The target is a putative restriction endonuclease domain-containing protein, or possibly one domain of it.

Target sequence: MTVPDADRPHSRLGGSEDSFPGRLTEIVEGRVMTNPVQPFHGRTIQRLWSDLEGQLPSGWAVVSDVAFPFDDDNEFCPDLAVIPAEAEDENRSAYPADLIELVVEVVSPSSVRRDYEVKPSWYASRGIANYLVVDPLKGHCVTMWNPGPDGYRGRDVLPYGADLTIDSPLGKLRLDTARLPVDPKARHRS

Starting antibody Fv, with each chain numbered sequentially: VH: EVQLVESGGGLVQPGGSLRLSCAASGFSIFLYEIHWVRQAPGKGLEWVASIDILLSKTSYADSVKGRFTISADTSKNTAYLQMNSLRAEDTAVYYCARNRLQTSRSRSSDYGDGFDYWGQGTLVTVSS VL: DIQMTQSPSSLSASVGDRVTITCRASQSIDNYLAWYQQKPGKAPKLLIYSASNLQSGVPSRFSGSRSGTDFTLTISSLQPEDFATYYCQQEYRYPLTFGQGTKVEIK

Computed backbone of the complex, before any changes:
Amino acid sequence: MTVPDADRPHSRLGGSEDSFPGRLTEIVEGRVMTNPVQPFHGRTIQRLWSDLEGQLPSGWAVVSDVAFPFDDDNEFCPDLAVIPAEAEDENRSAYPADLIELVVEVVSPSSVRRDYEVKPSWYASRGIANYLVVDPLKGHCVTMWNPGPDGYRGRDVLPYGADLTIDSPLGKLRLDTARLPVDPKARHRS
Amino acid sequence: EVQLVESGGGLVQPGGSLRLSCAASGFSIFLYEIHWVRQAPGKGLEWVASIDILLSKTSYADSVKGRFTISADTSKNTAYLQMNSLRAEDTAVYYCARNRLQTSRSRSSDYGDGFDYWGQGTLVTVSS
Amino acid sequence: DIQMTQSPSSLSASVGDRVTITCRASQSIDNYLAWYQQKPGKAPKLLIYSASNLQSGVPSRFSGSRSGTDFTLTISSLQPEDFATYYCQQEYRYPLTFGQGTKVEIK
């Protein structure tokens, strides 16, 4: 029942921000945020999208960079979200977060705090059954489930290449992480 | 074998400081929530603080906010409780404990409730 | 904050008795309740998690149940080693909170 009831800060044309390279914006804790990205970020999204689309039952779709308002101070544009195909067919620029069955964030250097610290509680507050963080900076994934009032109660941390299976109301979703690119600088930190 | 071992307790005057350590073995603290729970002599259990290293989240009981800081050093697999501005009512045995975590991706019944492993406790006495 | 009201504060019972301890949450906590046993001079030990699930290694005479915001720990046939203090704890929302404890004494 959550529908956006106000324009986003600085957005006068809805959706038109998608035409500006590297300018996708979110509102996080009342601040307008941009997320400049690296090529491995895009490559990771492409591979995960392909894996998800091949497994989803009829009636479900994967969307990218679509806005999901939570309140006046928080409106996120996750890298991937699984929503009903009927909702996708409306071709809107924003949707209620309650529609999401799986949300995925691919970590970039500018999004580490948002993806790990801030977003889990917001996604859980809307009952989003599964939150997946894919981290090219560290070469691992974090899967979170069982949403509660203070965040997710279940989680697993899996290095790339381990079996990543997400149990969902949509069925078991398997993601191949073995060939996802890892930031070269991560090897220097280990 | 999962173990948690507290250290750093002792006698301290009001207004003083102590740092407690919780050394973990048999699991990585990076993967679990670590909690401090205290028990005043002859009294019940009181949750004090928790840390989730992966998600960079800390939580504190109102009675200790602003005075206690929970932290961790993953290279030493050790959590810490820095206790400042100590008061007589902080006198207690301090336990560290880990949250019961399941790594199964099943949505059925066994999500992370309760503290499945506890240390032996370390006594902190705040007395003038 | 969620208050956990535990009763009775103490009880005396004989070996073989059925013992029931109750814990009431001040608001809904779903099934996010744990029960602990603590013997004198020792750390607490987890008995029950998620309201009704028996922790590995805990004797089957221990059981937990839920009715709304009321939770019950039952010991079906009290044994000499069950002399201890029992605590409930909610893990639904921070700050995490314990009940005041129930001391079980063996007659």

All structures and binding effects here are model predictions, and experiments might show something different.

The heavy-chain pair S106D and G112Y is a predicted loss for binding against the starting design, which remains the template. Both sites are in CDR-H3, and position 106 makes no lasting contact as serine or aspartate. Gly112 grazes target Arg153, and the much larger tyrosine adds only a light touch on target Asn146. Heavy-chain Tyr111 stops packing against that asparagine, while heavy-chain Asp110 gains a backbone hydrogen bond to it. The loop may be adjusting unfavorably, but neither substitution can be singled out.

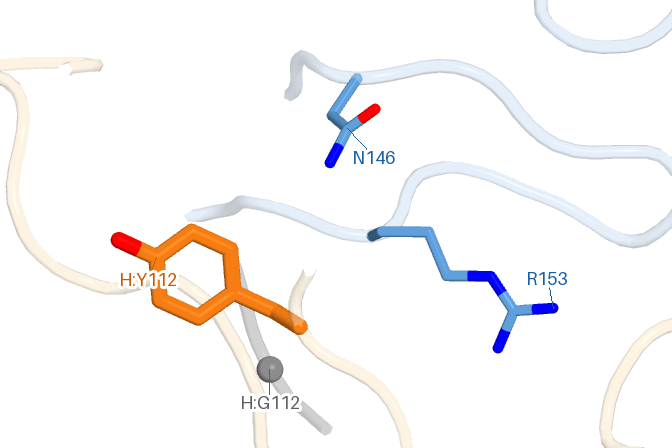
Heavy-chain G112Y beside target Asn146 and Arg153, with the old side chain in gray, the new one in orange and target residues in blue. The close-ups each come from a single predicted structure, whose polar contacts are dashed; a bond that most other predictions lack is treated as absent in the text.

Introduced into the template, heavy-chain L55E is a major setback for predicted binding. Leu55, in CDR-H2, rests against target Tyr116 and Met144, whereas the glutamate mutant cannot be placed reliably on the target. A carboxylate is costly to strip of water, and these aromatic and sulfur-containing neighbors probably offer little in return.

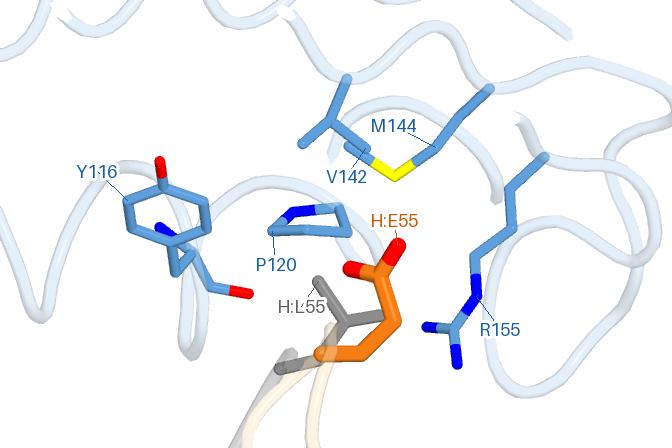
Heavy-chain L55E, laid onto the template's pose, near target Tyr116, Met144 and Arg155.

In the heavy-chain R105V mutant, the binder's modelled hold on the target is essentially unchanged, and the template is retained. Arg105, in CDR-H3, only skims target Trp145, Thr165, Ile166 and Asp167, and valine has no persistent partner. Heavy-chain Leu31 gains a backbone hydrogen bond to target Arg155. The arginine's length and charge seem to contribute little in this template.

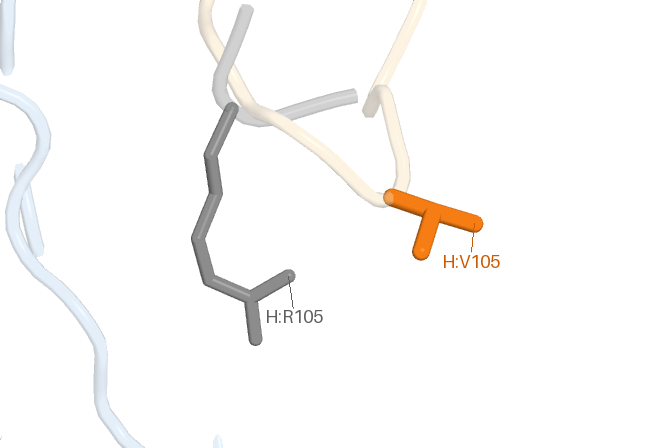
Heavy-chain R105V, with the old binder laid onto the new pose and no target residue close enough to draw.

Light-chain Y92M is a large predicted loss for binding. Tyr92, in CDR-L3, lies against target Pro149, and with methionine no dependable pose emerges. Proline rings pair well with flat aromatic faces, so a flexible side chain may be a poor stand-in even though it is hydrophobic.

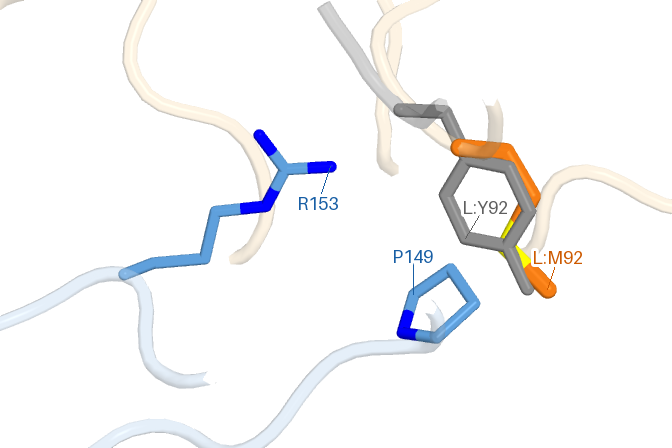
Light-chain Y92M near target Pro149 and Arg153.

Heavy-chain S104R is expected to improve binding, and this mutant becomes the template. Ser104, in CDR-H3, brushes target Trp145, and arginine keeps that touch while also reaching target Asp156. A long, positive side chain plausibly suits the acidic neighbor, although both contacts are faint. Heavy-chain Leu31 again gains a backbone hydrogen bond to target Arg155, but that bond brought no net benefit with R105V.

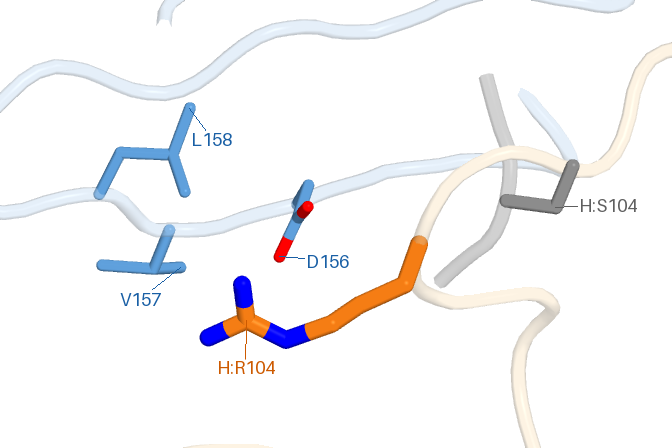
Heavy-chain S104R alongside target Asp156, Val157 and Leu158.

With heavy-chain Q102E, the computed hold on the target is far weaker. Gln102, in CDR-H3, sits against target Gly154 and forms a backbone-to-backbone hydrogen bond with target Arg155. Glutamate loses these interactions and keeps only glancing contact with target Trp145 and Arg155. A hydrogen bond gained between heavy-chain Lys57 and the backbone of target Asp150 does not compensate. Because glutamine and glutamate are so close in shape, the charge or the missing amide donor probably disturbs the loop's fit along this target strand.

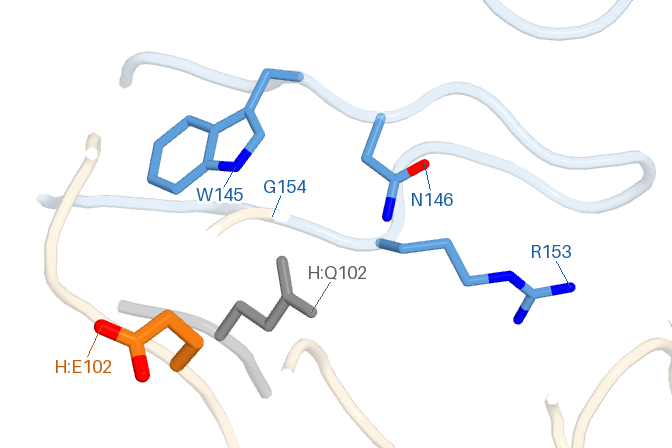
Heavy-chain Q102E among target Trp145, Asn146, Arg153 and Gly154.

Heavy-chain L54I is a loss for modelled binding. Leu54, in CDR-H2, nestles against target Tyr116, Val142 and Arg155. Isoleucine keeps these partners and adds target Val157, but heavy-chain Lys57 loses a hydrogen bond to target Ser121. Branching closer to the backbone may shift the loop, so that an extra hydrophobic contact does not amount to a better fit.

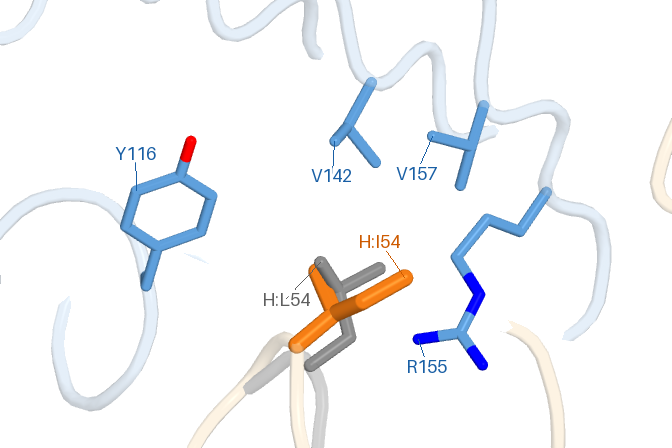
Heavy-chain L54I with target Tyr116, Val142, Arg155 and Val157.

Introduced together, heavy-chain Y111Q and light-chain Y32D are a severe setback for predicted binding. In the template, heavy-chain Tyr111 in CDR-H3 only grazes target Asn146, while light-chain Tyr32 in CDR-L1 hydrogen-bonds to it and leans on target Arg153. The mutant's pose is too uncertain to interpret. Losing the aromatic surface beside that arginine is a plausible cause, but the heavy-chain substitution may also contribute.

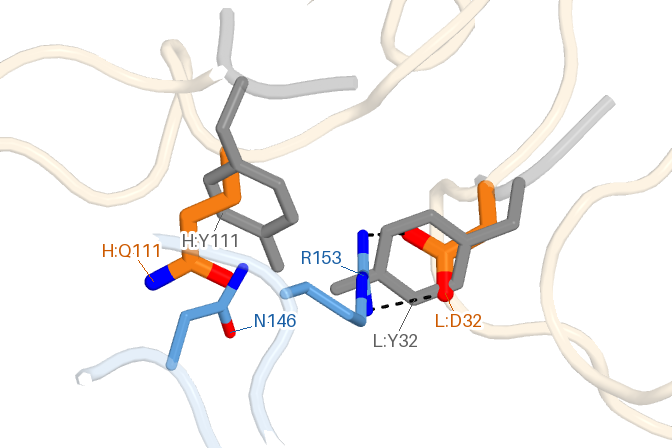
Light-chain Y32D and heavy-chain Y111Q around target Asn146 and Arg153.

In the light-chain Y92H mutant, the predicted hold on the target is much weaker. Like the template's tyrosine, histidine contacts target Pro149 and makes a backbone hydrogen bond to target Arg153. Elsewhere, heavy-chain Leu31 loses its backbone hydrogen bond to target Arg155. These contacts hardly explain so large a drop, though the smaller, more polar ring may cover the proline less effectively.

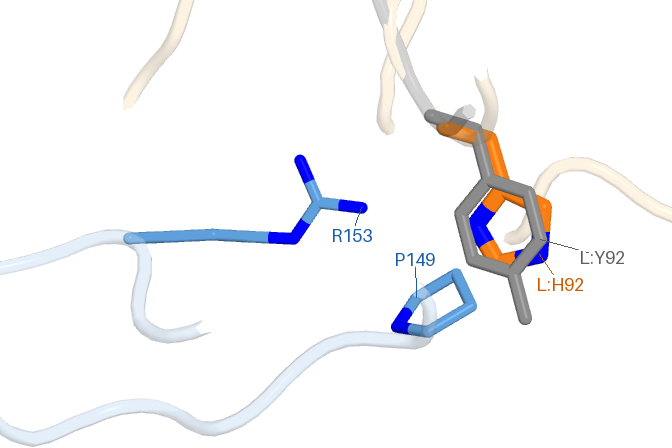
Light-chain Y92H next to target Pro149 and Arg153.

Heavy-chain L55F combined with light-chain Y92M is a large computed loss for binding. The template's heavy-chain Leu55 meets target Tyr116 and Met144, and its light-chain Tyr92 meets target Pro149 and Arg153, but the mutant has no trustworthy pose. Y92M was already very damaging alone in the starting design, so this result says little about phenylalanine at heavy-chain position 55.

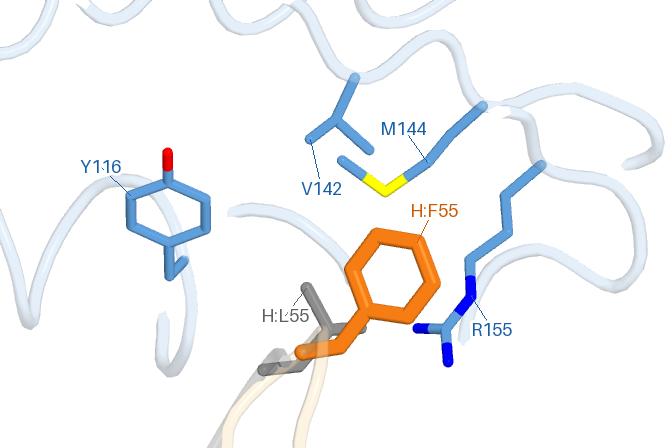
Heavy-chain L55F, laid onto the template's pose, near target Tyr116, Val142, Met144 and Arg155.

Introduced into the template, heavy-chain S56N and light-chain Y32W are an improvement for predicted binding, and both are carried forward. In CDR-H2, Ser56 simply rests against target Glu117, whereas asparagine hydrogen-bonds to it. In CDR-L1, tryptophan gives up the tyrosine's hydrogen bond to target Asn146, stays against target Arg153 and spreads over target Pro147 and Gly148. Heavy-chain Lys57 loses its hydrogen bond to target Ser121, and light-chain Glu91 and Tyr92 lose their backbone hydrogen bonds to target Arg153. The broader ring and the new amide may outweigh these losses, but their separate shares are unknown.

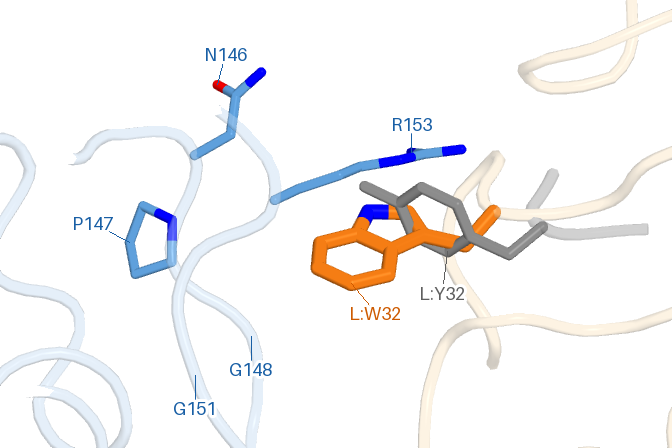
Light-chain Y32W beside target Asn146, Pro147, Gly148 and Arg153.

Light-chain D30S leaves the modelled hold on the target about the same and is not adopted. Neither aspartate nor serine at this CDR-L1 position engages the target consistently, which probably explains why removing the charge matters little. Heavy-chain Asn56 picks up some packing against target Glu117, with no clear benefit.

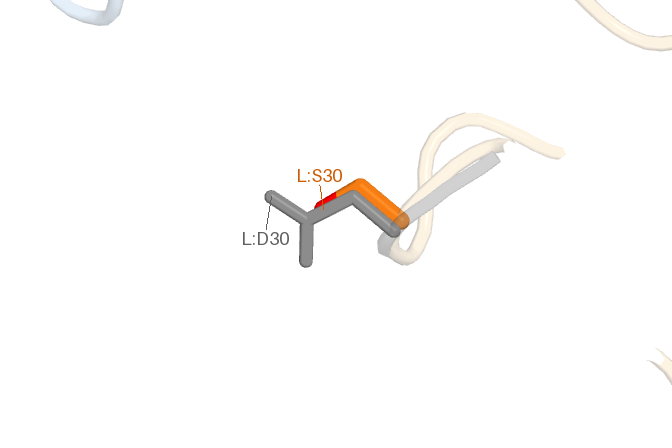
Light-chain D30S, with no target residue near enough to draw.

Light-chain Y92A is a steep loss for predicted binding. Alanine removes the ring that lies against target Pro149, and the mutant's placement becomes unreliable. As with methionine and histidine, the likely problem is the lack of a broad, largely nonpolar face against the proline.

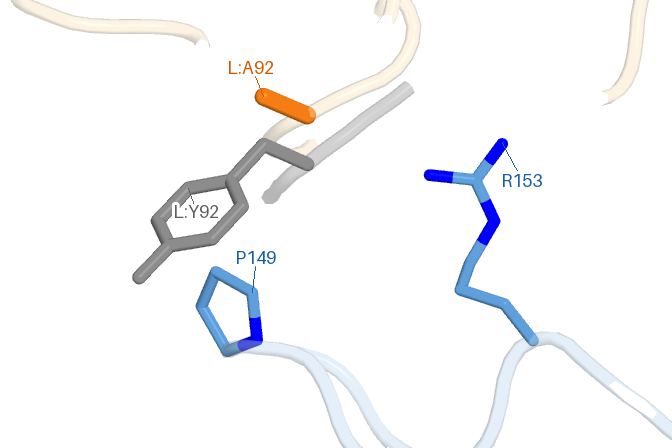
Light-chain Y92A near target Pro149 and Arg153.

Introduced into this binder, heavy-chain L101F is a computed improvement for binding and joins the template. Leucine and phenylalanine at this CDR-H3 position both lie against target Arg155, and heavy-chain Leu55 now meets that arginine too. An aromatic ring can offer arginine a wider surface and a cation–π interaction, which may account for the gain.

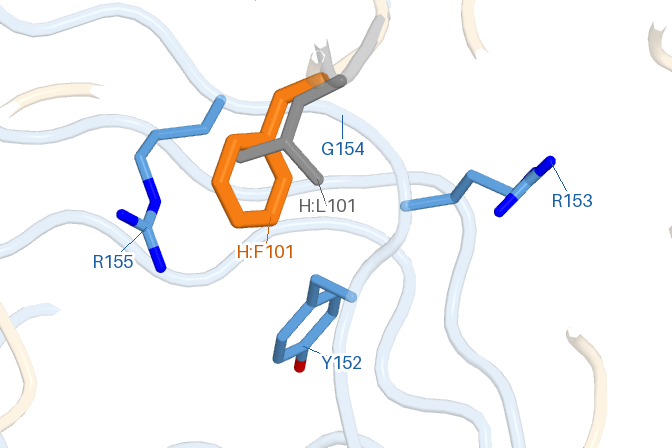
Heavy-chain L101F along target Tyr152, Arg153, Gly154 and Arg155.

In the light-chain Y92F mutant, the expected hold on the target is practically unchanged, so tyrosine stays. Phenylalanine preserves the contact with target Pro149, suggesting that the six-membered ring matters and the hydroxyl is dispensable. Heavy-chain Asp113 loses its packing against target Arg153 and light-chain Glu91 loses its salt bridge to it, without an evident net cost.

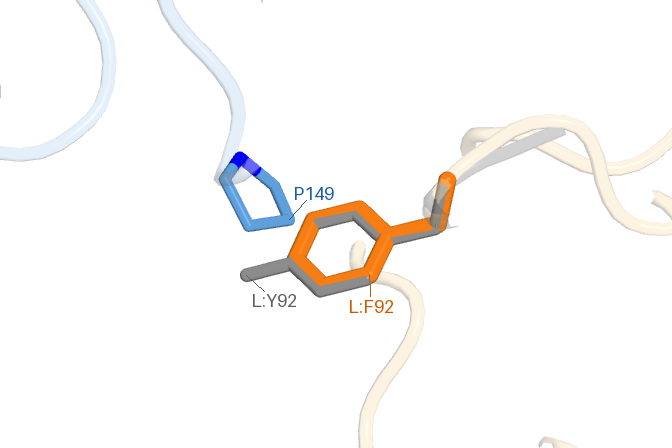
Light-chain Y92F against target Pro149.

The best design carries heavy-chain S56N, L101F and S104R with light-chain Y32W. It is predicted to bind far better than the starting design, and its interface is modelled with confidence.

Final sequence: VH: EVQLVESGGGLVQPGGSLRLSCAASGFSIFLYEIHWVRQAPGKGLEWVASIDILLNKTSYADSVKGRFTISADTSKNTAYLQMNSLRAEDTAVYYCARNRFQTRRSRSSDYGDGFDYWGQGTLVTVSS VL: DIQMTQSPSSLSASVGDRVTITCRASQSIDNWLAWYQQKPGKAPKLLIYSASNLQSGVPSRFSGSRSGTDFTLTISSLQPEDFATYYCQQEYRYPLTFGQGTKVEIK

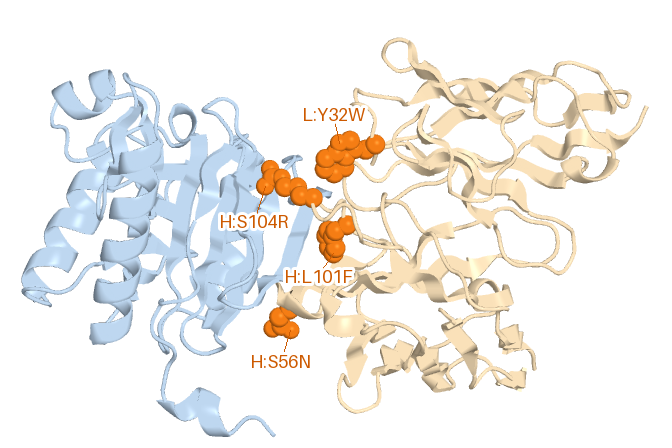
The whole final complex, with the target in pale blue, the binder in pale orange and side chains that differ from the start as orange spheres.

The predictions favor a binder that follows the target strand from Arg153 to Asp156 and covers the loop before it with aromatic rings. Heavy-chain Gln102 appears central, pairing its backbone with target Arg153 and Arg155 and hydrogen-bonding to target Asn146. Heavy-chain Phe101 and Asp52 give target Arg155 an aromatic face and a salt bridge, while heavy-chain Asp113 and light-chain Glu91 pair with the charge of target Arg153. A long, positive side chain is favored at heavy-chain position 104, where arginine in the final model rests on target Trp145, hydrogen-bonds to target Asn130 and forms a salt bridge with target Asp167.

On the flanks, the models favor leucines at heavy-chain positions 54 and 55 against target Tyr116, and tyrosine or phenylalanine at light-chain position 92 against target Pro149. Light-chain Trp32 over target Pro147 and Gly148 and heavy-chain Asn56 beside target Glu117 are supported as a pair. The predictions argue against glutamate at heavy-chain positions 55 and 102, isoleucine at heavy-chain position 54, and methionine, histidine or alanine at light-chain position 92.